# Fitting a helical minibinder to a bacterial BLUF domain protein

The surface covered by the binder lay on a bacterial BLUF domain-containing protein. It ran along a helix, across neighbouring strands and onto a loop, with nonpolar side chains in the middle and charged ones around the rim. The binder, 65 residues long, met this surface with two helices. All structures and binding outcomes described here were computed rather than measured.

Target sequence: MHSYTDTSRLRGRAVLYRLIYAAETVGSTGASTLSLAQILGAATVNNRRDNITSAVMFHDGWCLQGIEGSRQDVDRLMRRIRDDRRLNNIRIVSDKPVAERRFPEPMGLCDDPCAMMKAIGLTNMAQITAYHADRIVELKQAA

Starting binder: MSKKEKKIIKKIKEYKEAIKEIKEELKSLEKSNPDDIPIKDLMKFLKRLLKFFKKMLKELEKELQ

Predicted starting complex, target first:
């Protein structure tokens, strides 16, 4: 009997997820970086519409992006990202439920990726782990 | 010219091209409906990205000096 009132409230709630992926941009050059900027620019507009917050870091031909939102909205965005020919070798670094958003914007940009890589003790983005990704999320909050 | 220097020069050229293209995109967006919130968001992000690419270009040019 006591579940009747809670069921309607629980149906309206969305669990918040944070997904972090790493990908190689096509080439290691500015042209690849511009192509990614066009994708992320369009994603900025769509992310606000879809109640997604995110942050991105570019380092040495790699892109690292954190994405926060409902399961459905995150999954829909990731399907579009996986279909984008301008990104190669996409790897999900972590994907987990979270209690709160850590990214304040639809698309934030890391201002100093070299300093961030040094702070987490990583020289090559290809080797990033869930531990490194969690460190970046916590350091970006403090900075 | 070393292999490393050739890579840096290639990156410089590509950052210069990217910067030019972002500037052209910003100019085009300003002519459309700049009060439209999706366009404002895109312009804001592109301005931040432009600043970042200019910083990266400057650092690469110093490495050649």
């Amino acid at each position: 009997m006591h579940s009747y009132t809670d069921t309607s409230r629980l149906r309206g709630r969305a669990v918040l997820y944070r997904l972090i992926y790493a990908a190689e941009t096509v080439g290691s050059t500015g042209a690849s970086t511009l192509s990614l900027a066009q994708i992320l620019g369009a994603a900025t507009v769509n992310n606000r519409r879809d109640n997604i917050t995110s942050a991105v870091m570019f380092h040495d031909g790699w892109c690292l992006q954190g994405i926060e939102g409902s399961r459905q909205d995150v999954d829909r965005l990731m399907r579009r990202i996986r279909d984008d020919r301008r990104l190669n070798n996409i790897r999900i670094v972590s994907d987990k439920p979270v209690a709160e958003r850590r990214f304040p914007e639809p698309m934030g940009l890391c201002d100093d990726p070299c300093a961030m890589m040094k702070a987490i003790g990583l020289t090559n983005m290809a080797q990033i782990t869930a531990y490194h990704a969690d460190r970046i999320v916590e350091l970006k909050q403090a900075a | 010219m070393s292999k490393k220097e050739k890579k840096i020069i290639k990156k410089i050229k590509e950052y210069k091209e990217a910067i030019k293209e972002i500037k052209e995109e910003l100019k085009s967006l300003e002519k459309s409906n700049p009060d439209d919130i999706p366009i404002k968001d895109l312009m804001k992000f592109l301005k931040r990205l432009l600043k970042f690419f200019k910083k990266m270009l400057k650092e690469l040019e110093k490495e050649l000096q």

Each mutant was built from the best design up to that point, called the parent, and compared with it. Edits always refer to binder residues.

## The nonpolar centre and its borders

The E14Q/R48Y mutant was predicted to underperform the parent. On the binder's first helix, E14 had hydrogen-bonded to target T29 and the backbone of G30. On the second, binder R48 had formed a salt bridge with target E105 and rested against L109. The mutant could not be placed reliably, so the loss of these polar links was only a possible explanation.

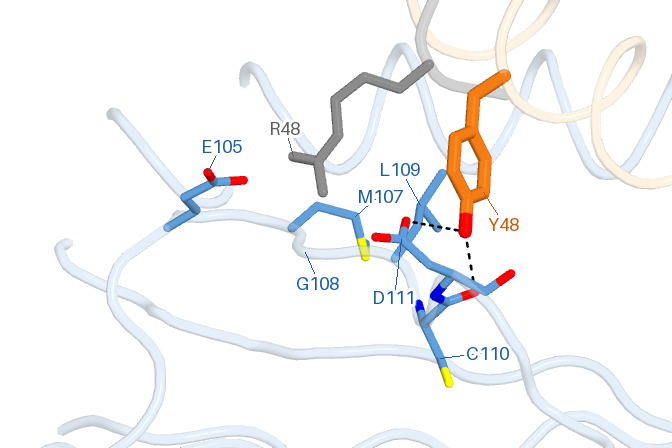
R48Y beside target E105 and L109, with the old side chain in gray, the new one in orange and target residues in blue. These views use one predicted model apiece and draw its polar contacts as dashes; a bond that most other predictions lack is treated as absent in the text.

Computationally, the binder carrying I22V and L49S bound less favorably than the parent. Binder I22 had packed against target L34, and binder L49 against target A37 and L109. No dependable binding mode emerged. Both edits shortened a side chain and serine added polarity, which probably left this nonpolar surface poorly covered.

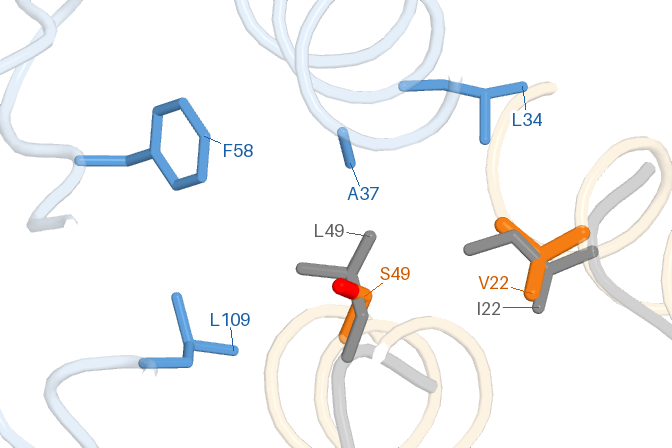
L49S and I22V with target L34, A37, F58 and L109.

With E14A and L49P, the binder was predicted to bind more weakly than the parent, and its position was uncertain. Alanine could not supply the side-chain hydrogen bonds of binder E14. Proline, which lacks the backbone amide hydrogen that a helix relies on, may have distorted the second helix where it faced target A37.

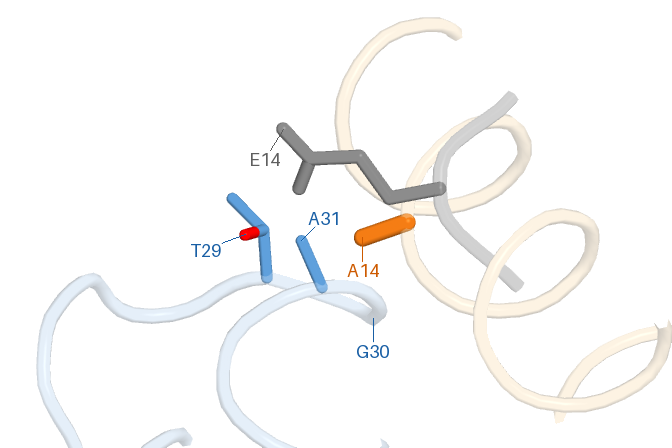
E14A near target T29, G30 and A31, with the mutant laid onto the parent's pose.

E21Q and F45Y came next: modelled binding deteriorated against the parent. Binder E21 had leaned on target L34, while binder F45 had lain against target L40 and M107. A hydroxyl added in such surroundings generally needs a hydrogen-bond partner, but without a trustworthy model of the complex, neither edit could be singled out.

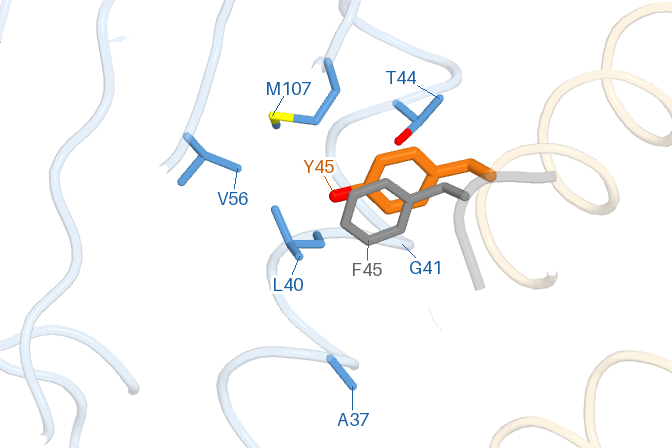
F45Y among target A37, L40, G41 and M107.

Under P38L and F52R, predicted affinity moved downward. Binder P38 had touched target V45, and binder F52 had covered target P113 at the other end of the site. The new contacts were unresolved. Putting a charge where an aromatic ring had packed may have been costly, though the leucine could also have contributed.

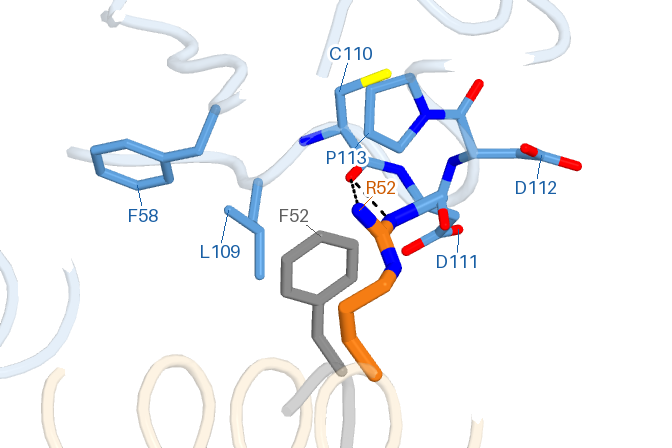
F52R beside target F58, D111, D112 and P113.

The F45I/K55T mutant fell short of the parent in predicted binding. Binder K55 had only grazed target D111 and D112, whereas binder F45 had occupied the centre of the site. No clear arrangement was found. Isoleucine and threonine both branch close to the backbone, so shorter reach and a less stable helix were plausible causes.

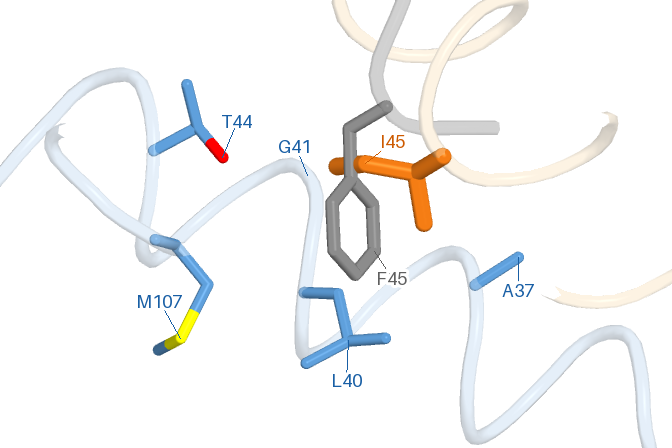
F45I with target L40, G41 and M107.

In the calculations, the binder carrying F45W and L49Y bound comparably to the parent. Binder W45 kept the contacts with target L40 and M107 and added G41, V56 and L109. Binder Y49 stayed on target A37 but exchanged L109 for F58. Elsewhere, binder L46 reached target A37, and binder R48 hydrogen-bonded to the backbone of target M107. The centre apparently had room for larger rings, but the added contacts brought no advantage, and the edits were not kept.

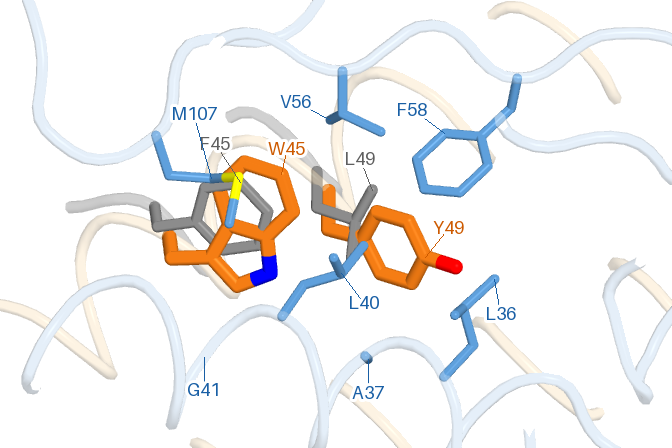
F45W and L49Y among target A37, L40, V56, F58 and M107.

With I22P and L49Q, the binder was expected to bind more weakly than the parent. It had no convincing placement on the target. A proline in the first helix, opposite target L34, and a polar amide opposite target A37 and L109 could each have disturbed the original packing.

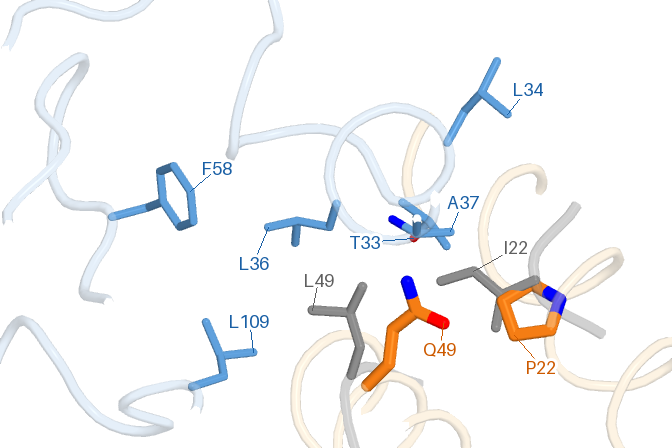
L49Q and I22P with target L34, A37, F58 and L109.

For L49E with F52W, computed binding deteriorated relative to the parent, and the geometry remained in doubt. Burying a carboxylate where leucine had met target A37 and L109 would mean stripping water from a charge, a likely penalty. The effect of the larger ring near target P113 could not be separated from it.

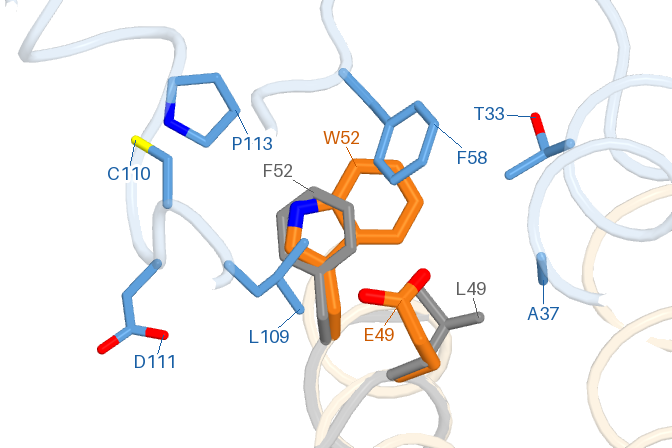
F52W and L49E near target A37, L109 and P113, with the mutant superimposed on the parent's pose.

## Along the target helix and across to the loop

Under K10R and P38N, predicted affinity stayed about level. Binder position 10 made no lasting target contact as either lysine or arginine, and binder N38 sat against target V45 as the proline had. The similar contacts fitted the similar outcome, and the parent was retained.

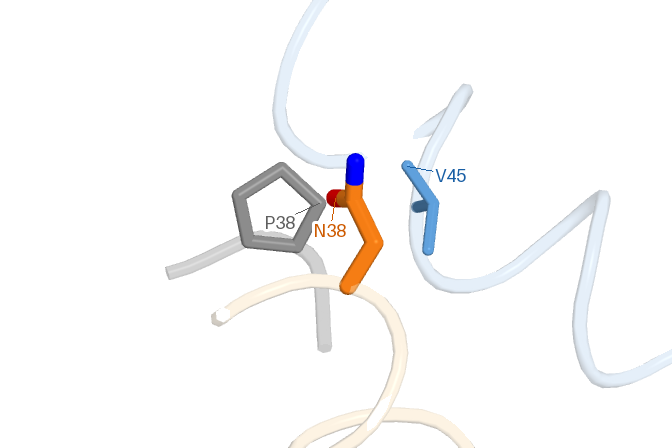
P38N beside target V45.

The D41L/L49M mutant's predicted binding paralleled the parent's. Binder D41 had formed a salt bridge with target R48, and leucine packed against that arginine instead. Binder M49 preserved the contacts with target A37 and L109 and extended to F58. Methionine thus seemed an acceptable nonpolar substitute, although opposing effects of the two edits might have cancelled. The starting design remained the parent.

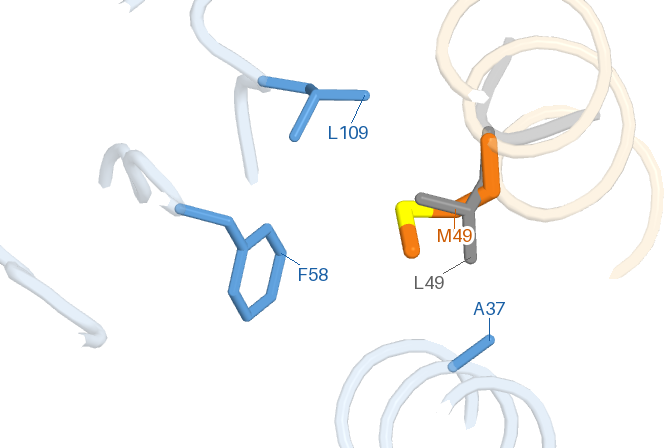
L49M with target A37, F58 and L109.

Computationally, the binder carrying L46Y and F52M bound more favorably than the parent. Binder L46 had lacked a steady partner, but tyrosine reached target Q38. Binder M52 kept the contact with target P113 and added F58 and D111, perhaps because a flexible chain followed the surface better than a rigid ring. Binder Y15, D41 and K44 also gained packing against target G30, T44 and E105, respectively. Either edit could have driven the gain, and both were carried forward.

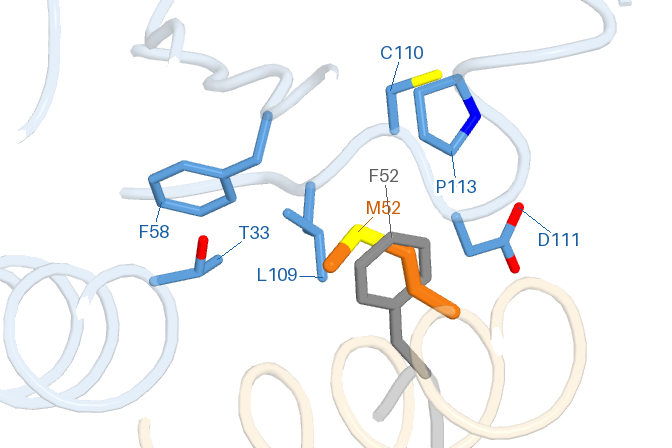
F52M among target F58, D111 and P113.

With F45Y and R48S, the binder was predicted to bind more strongly than its new parent. The ring at binder position 45 still lay against target A37, G41, M107 and L109, losing V56 but gaining a hydrogen bond to the backbone of A37. Binder S48 gave up the salt bridge to target E105 while staying against L109, and binder D41 picked up target P106. Both edits entered the parent.

F45Y had earlier accompanied a predicted loss, when paired with E21Q in the starting design. Its value may therefore have depended on its neighbours, or the partner edits may have decided both outcomes.

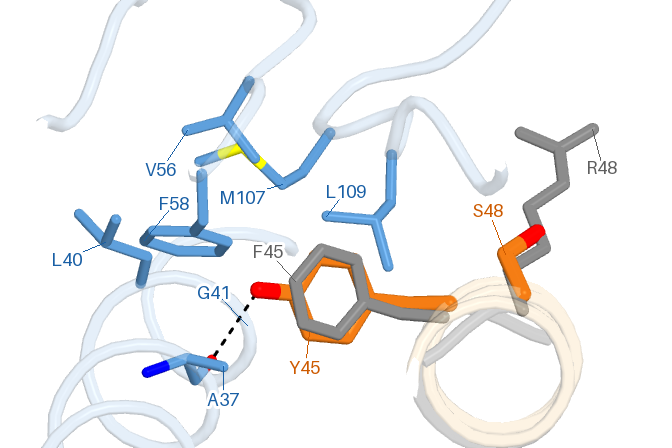
F45Y and R48S with target A37, G41, M107 and L109.

Y46L and M52V followed: modelled binding deteriorated sharply against the parent. Binder L46 touched target A37 in place of Q38, and binder V52 kept target D111 and P113 but lost F58. The whole binder shifted. Its E21 and I22 left target L34, with I22 moving to target T33, and its Y15 slid from target G30 to T29. A salt bridge appeared between binder K11 and target D60. The shorter side chains may have been unable to support the earlier seating, and the mutant was dropped.

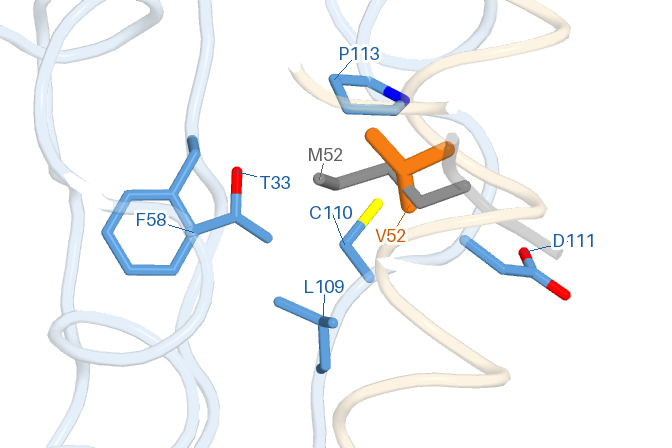
M52V beside target F58, D111 and P113.

## The charged rim

Under D41P and K44Y, computed affinity moved downward. Binder D41 had paired with target R48 and packed against T44 and P106, whereas proline met only target G41. Binder Y44 replaced a salt bridge to target E105 with a hydrogen bond. The binder shifted here too: its first helix lost packing on target G30 and L34, while its A18 and I22 settled on target T33 and its K11 paired with target D60. Lost charge pairs or helix strain from proline could have explained the decline, and the parent stood.

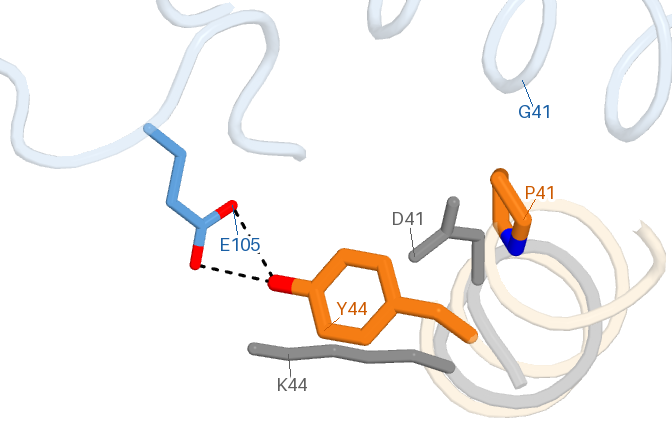
D41P and K44Y near target G41 and E105, with the parent laid onto the mutant's pose.

The Y45F/S48K mutant underperformed the parent in predicted binding and was set aside. Binder F45 lost the hydrogen bond to the backbone of target A37, though it added packing on V56 and G108. Binder K48 restored a salt bridge to target E105. Binder K51 also paired with target D111 and binder E14 bonded to target T29, while binder F53 lost target G30. This near reversal of F45Y/R48S supported tyrosine and serine as a pair, and suggested that extra salt bridges, which compete with water, need not pay off.

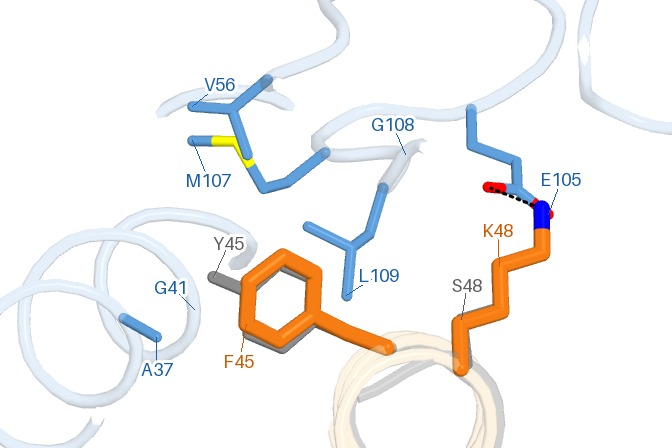
Y45F and S48K with target A37, E105, M107 and L109.

In the calculations, the binder carrying P38N and K55R bound more favorably than the parent. Binder N38 stayed against target V45. Binder R55 kept the lysine's salt bridges to target D111 and D112 and its packing on D112, and added a hydrogen bond to the backbone of D111. Binder L42 lost contact with target G41. Arginine's broad, hydrogen-donating head may have suited this acidic loop. P38N had looked neutral alongside K10R, but that was in a different parent, so neither edit was isolated. Both were kept.

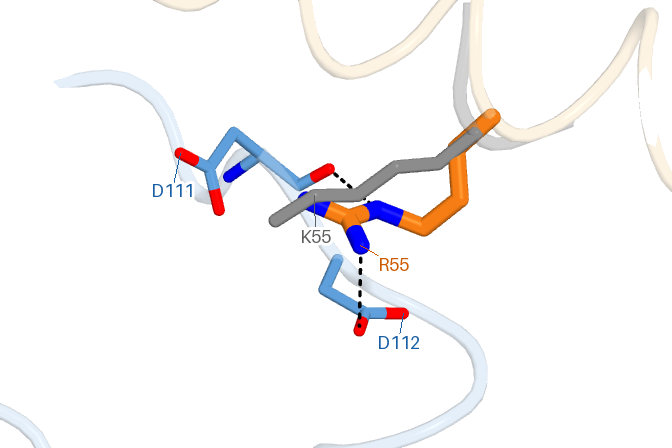
K55R beside target D111 and D112.

## The whole interface

This last mutant was the best design overall, with a confidently modelled interface and far better predicted binding than the start. It carried P38N, F45Y, L46Y, R48S, F52M and K55R.

Final binder: MSKKEKKIIKKIKEYKEAIKEIKEELKSLEKSNPDDINIKDLMKYYKSLLKMFKRMLKELEKELQ

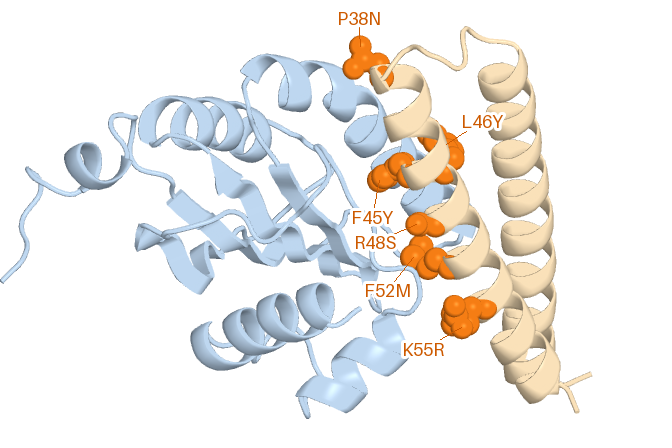
The final complex, with the target in pale blue, the binder in pale orange and side chains that differ from the start as orange spheres.

The predictions favored a binder whose second helix carried most of the interface, while A18, E21 and I22 on its first helix covered target L34. At the centre, they favored binder Y45, bonded to the backbone of target A37, together with a small serine at 48. Binder position 49 suited a sizeable, largely nonpolar side chain against target A37, with leucine retained and methionine or tyrosine tolerated. On either side, the preferred pair was binder Y46 against target Q38 and a flexible binder M52 against target F58 and P113.

At the rim, the favored design matched charges, setting binder D41 against target R48, binder K44 against target E105 and binder R55 against target D111 and D112. Because the edits came in pairs, these preferences applied most safely to combinations. The predictions disfavored mutants with new prolines in the helices, serine, glutamine or glutamate at binder position 49, or shortened side chains at binder positions 46 and 52 together.